The target was a nuclear transport factor 2 family protein.

Target sequence: MNTPTDTLNRYFSLSNTAGQNGQDFTELIKLFASEATITSGRGETAKGIDGIQDFFRTFFARNTELHHVWNTRRVDSTQYAVDWAVAGRSAAGKVFAITGTDTATLNADNRITSLLVEVH

Starting nanobody (VHH), numbered sequentially along the chain: ELQLVESGGGLVQAGGSLTVSCAASGFTFSSYVMGWSRQAPGKERELVAYISSGGRTDYEDTVKGRFTISRDNAKNTLYLQMNSLKPEDTAMYYCARLGYSGTGKTYWGQGTQVTVSG

Backbone model:
Amino acid sequence: MNTPTDTLNRYFSLSNTAGQNGQDFTELIKLFASEATITSGRGETAKGIDGIQDFFRTFFARNTELHHVWNTRRVDSTQYAVDWAVAGRSAAGKVFAITGTDTATLNADNRITSLLVEVH
Amino acid sequence: ELQLVESGGGLVQAGGSLTVSCAASGFTFSSYVMGWSRQAPGKERELVAYISSGGRTDYEDTVKGRFTISRDNAKNTLYLQMNSLKPEDTAMYYCARLGYSGTGKTYWGQGTQVTVSG
């Protein structure tokens, strides 16, 4: 039933709620393969499940409210690009709106093995 | 019962250095992302540095390379070493326990004033 697009749709949906719902946080982490990587636009890379948990705990600590919209495009059989926009509130209370593009690689089990996050 | 108490603020000349600290109590300090924010009069509060429970740090671009955040989990203390201070760094500096999955709420201390002259 699950497709790569289903995984990415769930990733962005959970990104809206996982900062305030521990069960959603657990479900978000499950979308990643055990040796997955996340690379930010600043070149920082989180590796493996422990690194990815720390990445998202820190991300949601900094961003207390998030509302995404997105469009997913297939690049090839394993690689997808997602154009997104988010409105949010930082932990300091600042309201923001930004856009970006994620590039994701998924394995045969439809889990994310590589995620590159580029903020525009 | 949750308390974040900042100290170490003061008046310093431009180009100087200062360390502010935050004594934390009433929660499991080592389990939380901690941060420093600042607010100058008439400006929005901004998060200038944070440190994860695992020790990863990051900084606002305007302070990167000049400020260093650190934590001592045995003493429940958060630090901000500020070097090469500029007048634009003048602000009230606040210790923060940042929210994370399942809480979402940020707690602030009362702040310590840093004033950079010259």

All structures and binding outcomes here were computed predictions, and none was measured experimentally.

## Trial 1: R56K, L98D and Y100D

The starting design served as the parent for R56K in CDR2 and L98D and Y100D in CDR3. R56 had formed a salt bridge with target D54, L98 had rested against target A61, and Y100 had grazed target G19. The combination was predicted to diminish binding and was dropped. The variant had no reliable pose from which to read contacts. Burying carboxylates in place of two largely nonpolar side chains may have been costly, but no single substitution could be blamed.

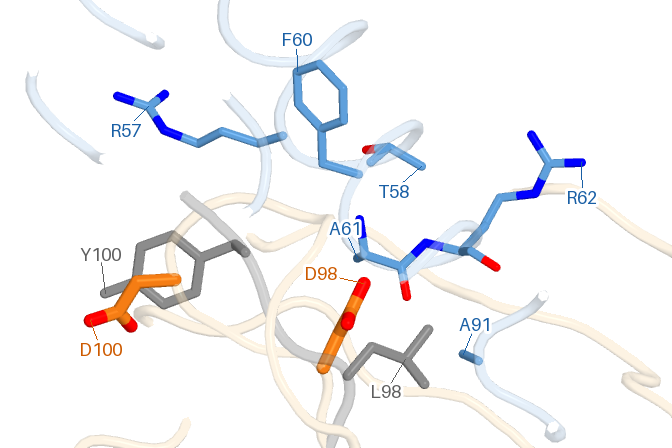
Y100D and L98D laid onto the parent's pose near target F60, A61 and R62, with old side chains in gray, new ones in orange and target residues in blue. These views use one predicted model apiece and draw its polar contacts as dashes; the description keeps to bonds found in a majority of the models.

## Trial 2: T57R

T57R replaced a CDR2 threonine that had no consistent contact with the target. Predicted binding stayed about level, so the parent was retained. The arginine only brushed target E44, while binder G102 gained a backbone-to-backbone hydrogen bond with target G19. The opposite charges probably met too loosely to add much.

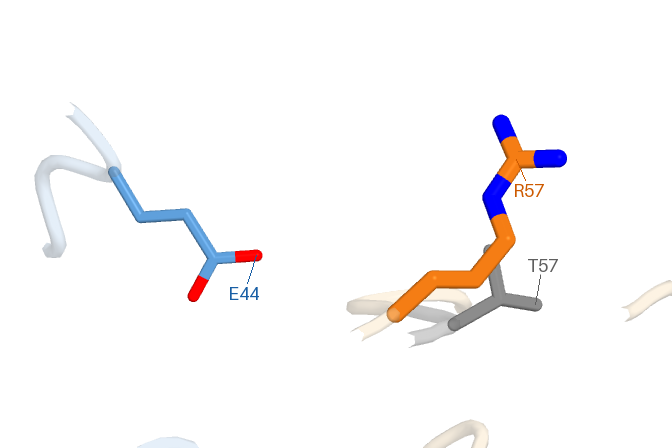
T57R beside target E44.

## Trial 3: D58G

In CDR2, D58G removed an aspartate that lay close to the similarly charged target E44. This was predicted to boost binding, and the variant became the parent. Glycine made no lasting contact of its own, so the gain likely came from relieving repulsion between two carboxylates.

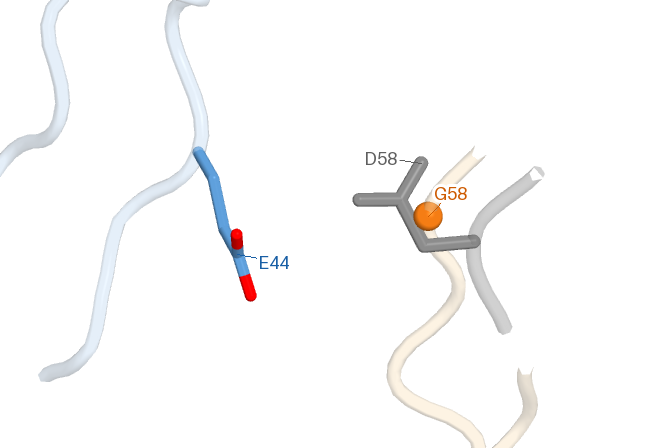
D58G beside target E44.

## Trial 4: G54S, S101T and T106I

G54S in CDR2 was combined with S101T and T106I in CDR3. Binder G54 had lightly touched target D54, S101 had shared a backbone hydrogen bond with target G19, and T106 had hydrogen-bonded to the backbone of target A91. Predicted binding diminished sharply, and the parent stood. The variant could not be placed with confidence. Isoleucine lacks the hydroxyl that probably served the A91 bond, although its effect could not be separated from the other two.

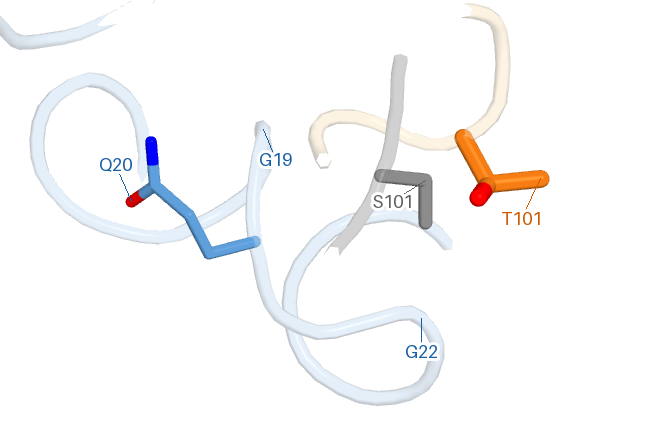
S101T superimposed on the parent's pose near target G19, Q20 and G22.

## Trial 5: L98V

L98V shortened the CDR3 leucine that sat against target A61. The substitution was predicted to diminish binding greatly and was not kept. No dependable pose emerged. Valine is also nonpolar but branches closer to the backbone, which suggested that this position needed leucine's reach and shape as well as its hydrophobicity.

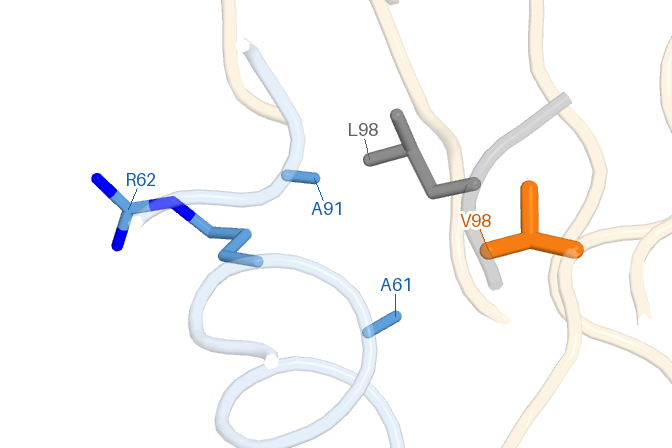
L98V with target A61, R62 and A91.

## Trial 6: S101T, T103D and T106I

S101T, T103D and T106I all fell in CDR3. S101 and T106 had hydrogen-bonded to the backbones of target G19 and A91, respectively, while T103 had no regular partner. Together they diminished predicted binding, leaving the parent in place.

T101 lay against target F25, I106 met target T64 and A91, and the backbone of binder G54 gained a hydrogen bond to target D54. These contacts may not have repaid the loss of the two earlier hydrogen bonds, though the added charge at 103 could also have mattered.

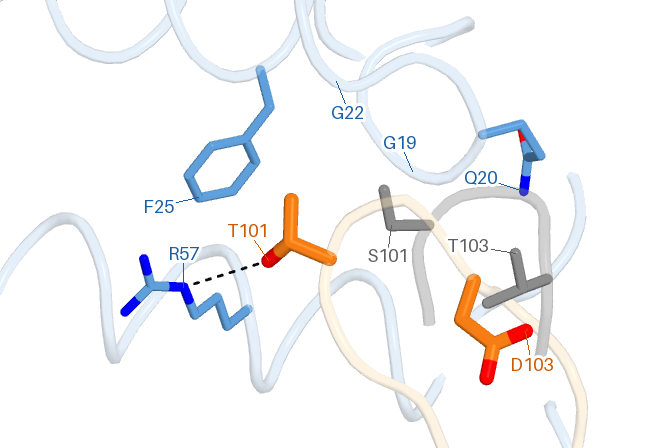
S101T and T103D with target G19, G22, F25 and R57.

## Trial 7: T103N

T103N exchanged a CDR3 threonine with no stable target contact for another polar residue. Binding was predicted to be essentially unchanged, and the parent was kept. Asparagine found no partner either, although binder S101 settled against target F25. The side chain at 103 appeared to contribute little to the interface.

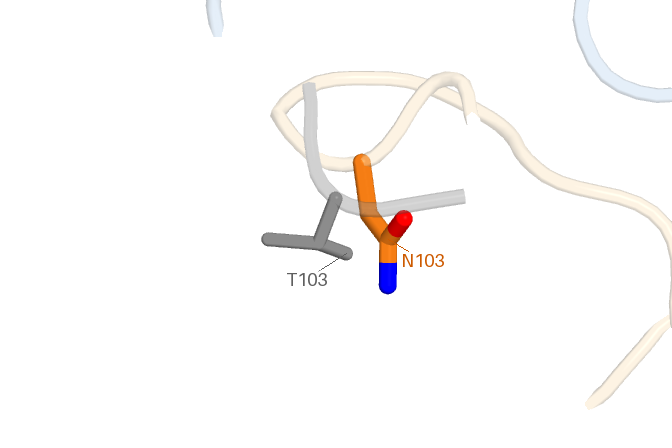
T103N, with no target residue near enough to be drawn.

## Trial 8: V33F

V33F enlarged a CDR1 valine nestled against target T58 and A61. Predicted binding was severely diminished, so valine stayed. No trustworthy binding arrangement was found, plausibly because an aromatic ring could not fit into a space suited to valine.

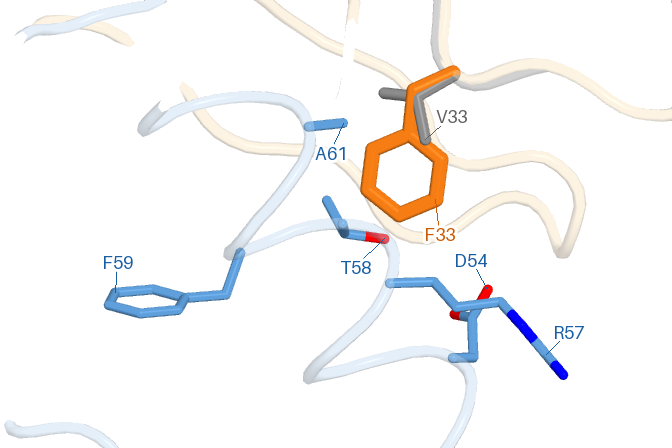
V33F laid onto the parent's pose near target R57, T58 and A61.

## Trial 9: G54R, G99S and S101F

This trial joined G54R in CDR2 to G99S and S101F in CDR3. Binder G54 had skimmed target D54, G99 had skimmed target F60 and A61, and S101 had bonded backbone to backbone with target G19. The set made little difference to predicted binding and was not carried forward.

Binder R54 leaned on target D54, and S99 kept the same faint contacts as glycine. F101 only grazed target A18, G19 and Q20, without the backbone bond. A gain at one position may have offset a loss at another.

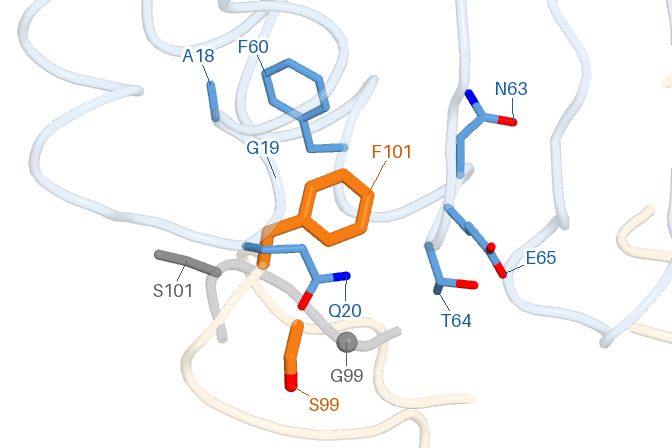
S101F and G99S with target A18, G19, Q20 and F60.

## Trial 10: Y100F, S101I and G102V

Y100F, S101I and G102V altered consecutive CDR3 residues. Y100 had lain against target F25, R57, F60 and A61, S101 had made its backbone bond to target G19, and G102 had brushed target G19 and Q20. The variant was predicted to have diminished binding and was set aside.

F100 kept the tyrosine's partners except A61, I101 traded the backbone bond for contact with target G22, and V102 had no persistent contact. Binder R56 also stopped packing against target E44. Adjacent branched residues may have restricted the loop's approach to target G19, but the missing tyrosine hydroxyl was another possible cause.

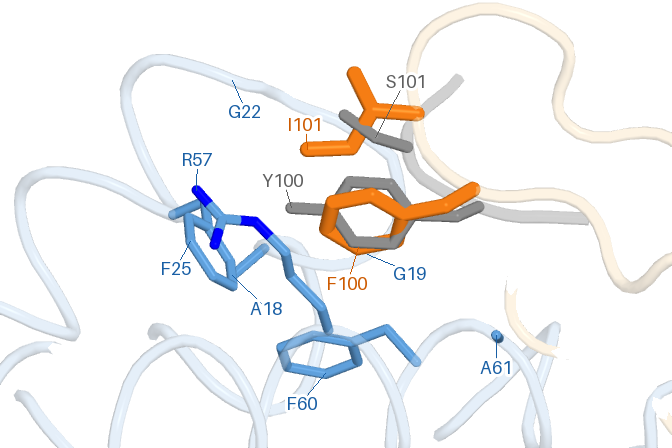
Y100F and S101I with target G22, F25, R57, F60 and A61.

## Trial 11: V33G, R56S and S101T

V33G, R56S and S101T changed one residue in each CDR. V33 had touched target T58 and A61, and S101 had bonded to the backbone of target G19. R56 had lain along target E44, F55 and T58, with salt bridges to target E44 and D54 and a hydrogen bond to the backbone of target G51.

These substitutions were predicted to diminish binding markedly, and the parent remained. The variant had no reliable pose. Glycine would leave a gap at 33, and serine lacks arginine's reach and charge, so either or both could have contributed.

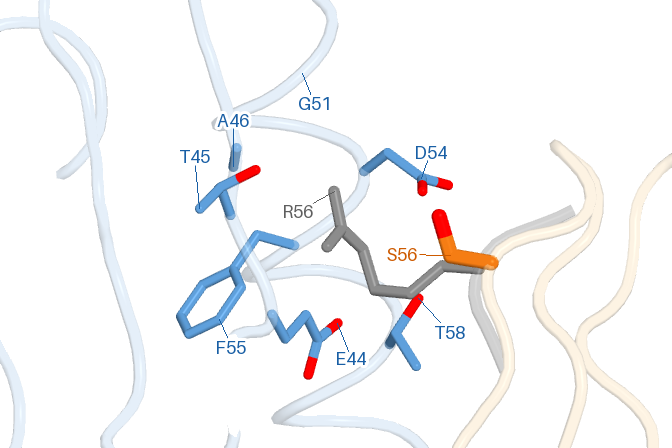
R56S superimposed on the parent's pose among target E44, G51, D54, F55 and T58.

## Trial 12: Y50W

Y50W replaced a CDR2 tyrosine that had packed against target T58 and R62 and hydrogen-bonded to the latter. A boost in predicted binding made this variant the new parent. Tryptophan kept only the packing against R62, and binder R56 no longer lay against target E44. The contacts alone did not explain the gain, though the broader indole ring may have been a better partner for the target arginine's flat, positively charged group.

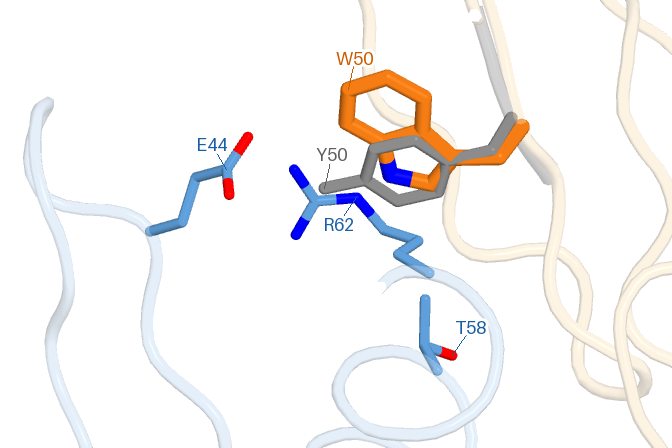
Y50W with target E44, T58 and R62.

## Trial 13: T106W

T106W put a large aromatic residue in CDR3, where threonine now made only glancing contact with target A91. It was predicted to diminish binding steeply and was discarded. No convincing pose was obtained. The indole was probably too bulky for the space beside target A91.

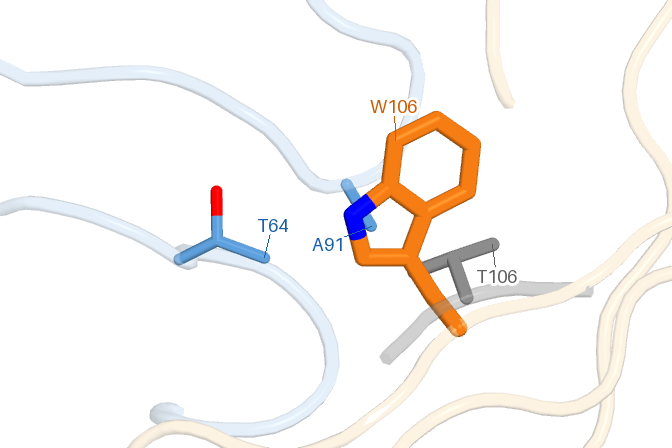
T106W laid onto the parent's pose near target T64 and A91.

## Trial 14: L98N

L98N swapped the CDR3 leucine on target A61 for a polar residue of similar shape. Predicted binding diminished greatly, and leucine was retained. The variant's position on the target was uncertain. An amide would likely shed water on burial without finding a hydrogen-bond partner in alanine's methyl group.

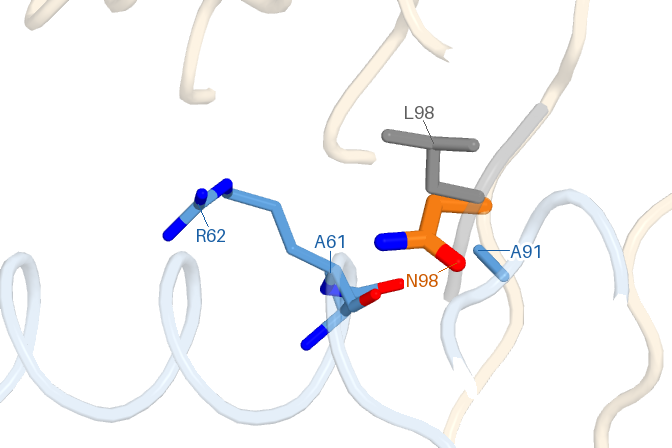
L98N superimposed on the parent's pose near target A61, R62 and A91.

## Trial 15: T106N

With T106N, the CDR3 threonine at the edge of target A91 became an asparagine. Predicted binding held roughly steady, and the parent did not change. N106 hydrogen-bonded to the backbone of A91, and binder S101 regained its backbone bond with target G19. A small polar residue seemed to suit the site, although the added bonds brought no clear advantage.

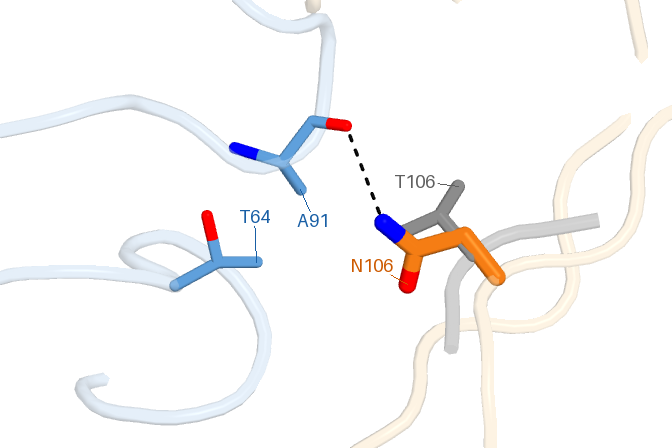
T106N with target T64 and A91.

## Trial 16: S52K

S52K replaced the CDR2 serine that hydrogen-bonded to target D54. It strongly diminished predicted binding, so serine was kept. The complex could not be modelled with confidence. Although lysine's charge complements aspartate, its long side chain probably could not fit where a short hydroxyl-bearing one already reached.

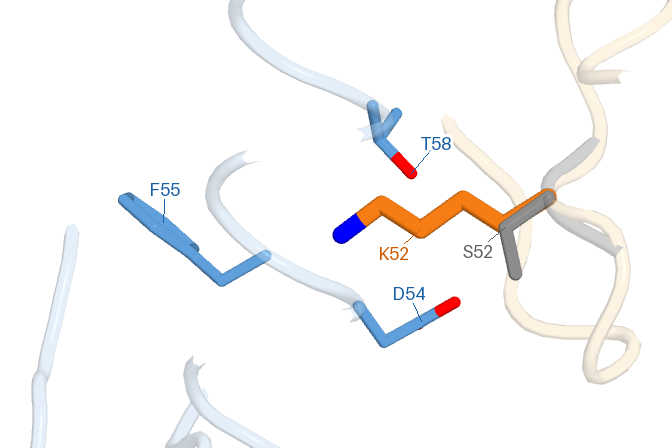
S52K laid onto the parent's pose near target D54, F55 and T58.

## Trial 17: S53R, S101V and T103N

S53R in CDR2 accompanied S101V and T103N in CDR3. S53 had just reached target D54, while neither S101 nor T103 had a consistent contact in this parent. The set was predicted to boost binding, and all three substitutions passed into the new parent.

V101 rested on target F25, and binder G102 gained a backbone-to-backbone hydrogen bond with target G19. R53 still only grazed target D54, and N103 had no partner. Nonpolar packing at F25 and a positive charge near D54 were both plausible contributors, but neither was tested alone.

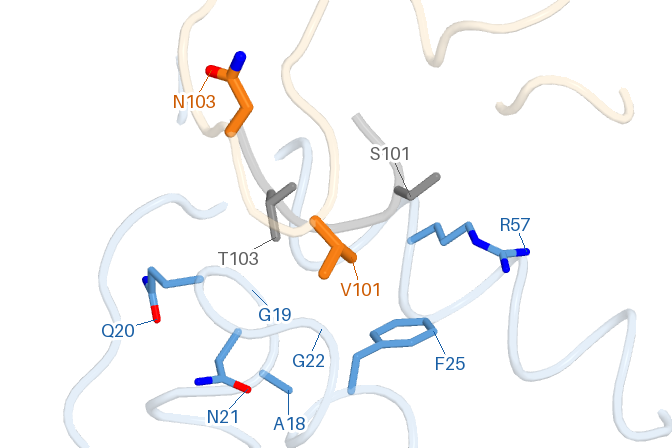
S101V and T103N with target G19, G22, F25 and R57.

## Trial 18: V33F

V33F was tried in the updated parent, whose CDR1 valine still sat against target T58 and A61. Binding was predicted to diminish drastically, and the substitution was dropped. As in trial 8, no reliable pose emerged, suggesting that the intervening changes had opened no room for a ring.

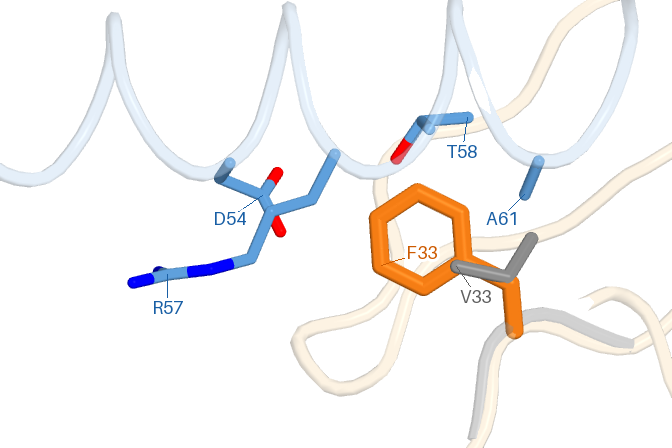
V33F superimposed on the parent's pose near target D54, R57, T58 and A61.

## Trial 19: R56K, L98M and G102N

R56K in CDR2 was made with L98M and G102N in CDR3. R56 had formed a salt bridge with target D54 and a hydrogen bond to the backbone of target T45. L98 had contacted target A61 and R62, and G102 had shared a backbone bond with target G19. Predicted binding diminished, so the parent stood.

K56 kept the T45 bond but lost the salt bridge, M98 preserved leucine's contacts, and N102 had no stable contact. The two lost polar interactions were the likeliest cause, though the substitutions were not separated.

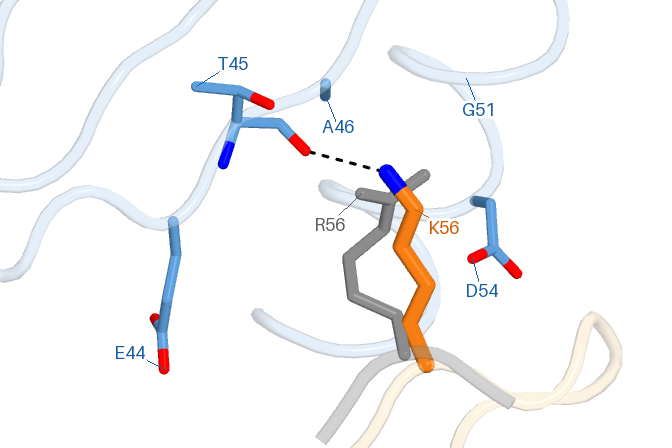
R56K with target E44, T45 and D54.

## The best design

The variant from trial 17 was the best overall. Its substitutions, Y50W, S53R, D58G, S101V and T103N, were together predicted to boost binding greatly over the start.

Final sequence: ELQLVESGGGLVQAGGSLTVSCAASGFTFSSYVMGWSRQAPGKERELVAWISRGGRTGYEDTVKGRFTISRDNAKNTLYLQMNSLKPEDTAMYYCARLGYVGNGKTYWGQGTQVTVSG

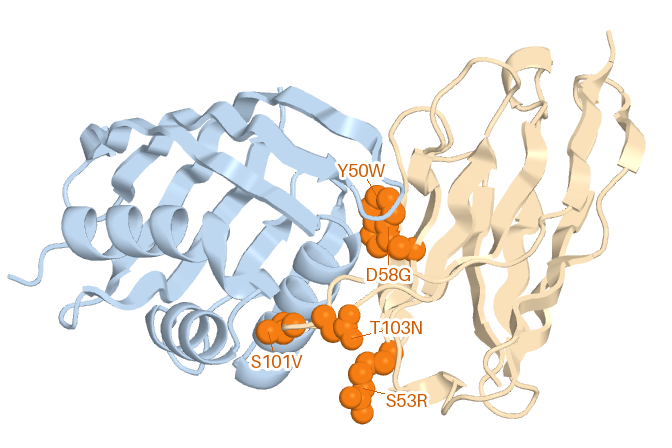
The whole final complex, with the target in pale blue, the binder in pale orange and side chains that differ from the start as orange spheres.

## What the predictions favored

The confidently modelled final interface centered on the target helix bearing D54, T58, A61 and R62. Against it, the predictions favored closely fitted nonpolar binder residues: a compact valine at 33, tryptophan at 50 and leucine at 98. Target D54 was best served by a short hydrogen-bonding serine at binder position 52 and, on the evidence of combined substitutions, arginine at 56. Near target E44, glycine at binder position 58 was preferred to aspartate.

In CDR3, the favored design set V101 against target F25 and the G102 backbone against target G19, though neither contribution was isolated. The framework added contacts that were never varied, with binder D61 and K64 on target R42, L47 on target R62, and R45 and W108 on target A92.

On the binder, the predictions argued against bulky residues at 33, 52 and 106, shorter or polar residues at 98, and a negative charge at 58. Threonine and asparagine were about equally acceptable at 103 and 106.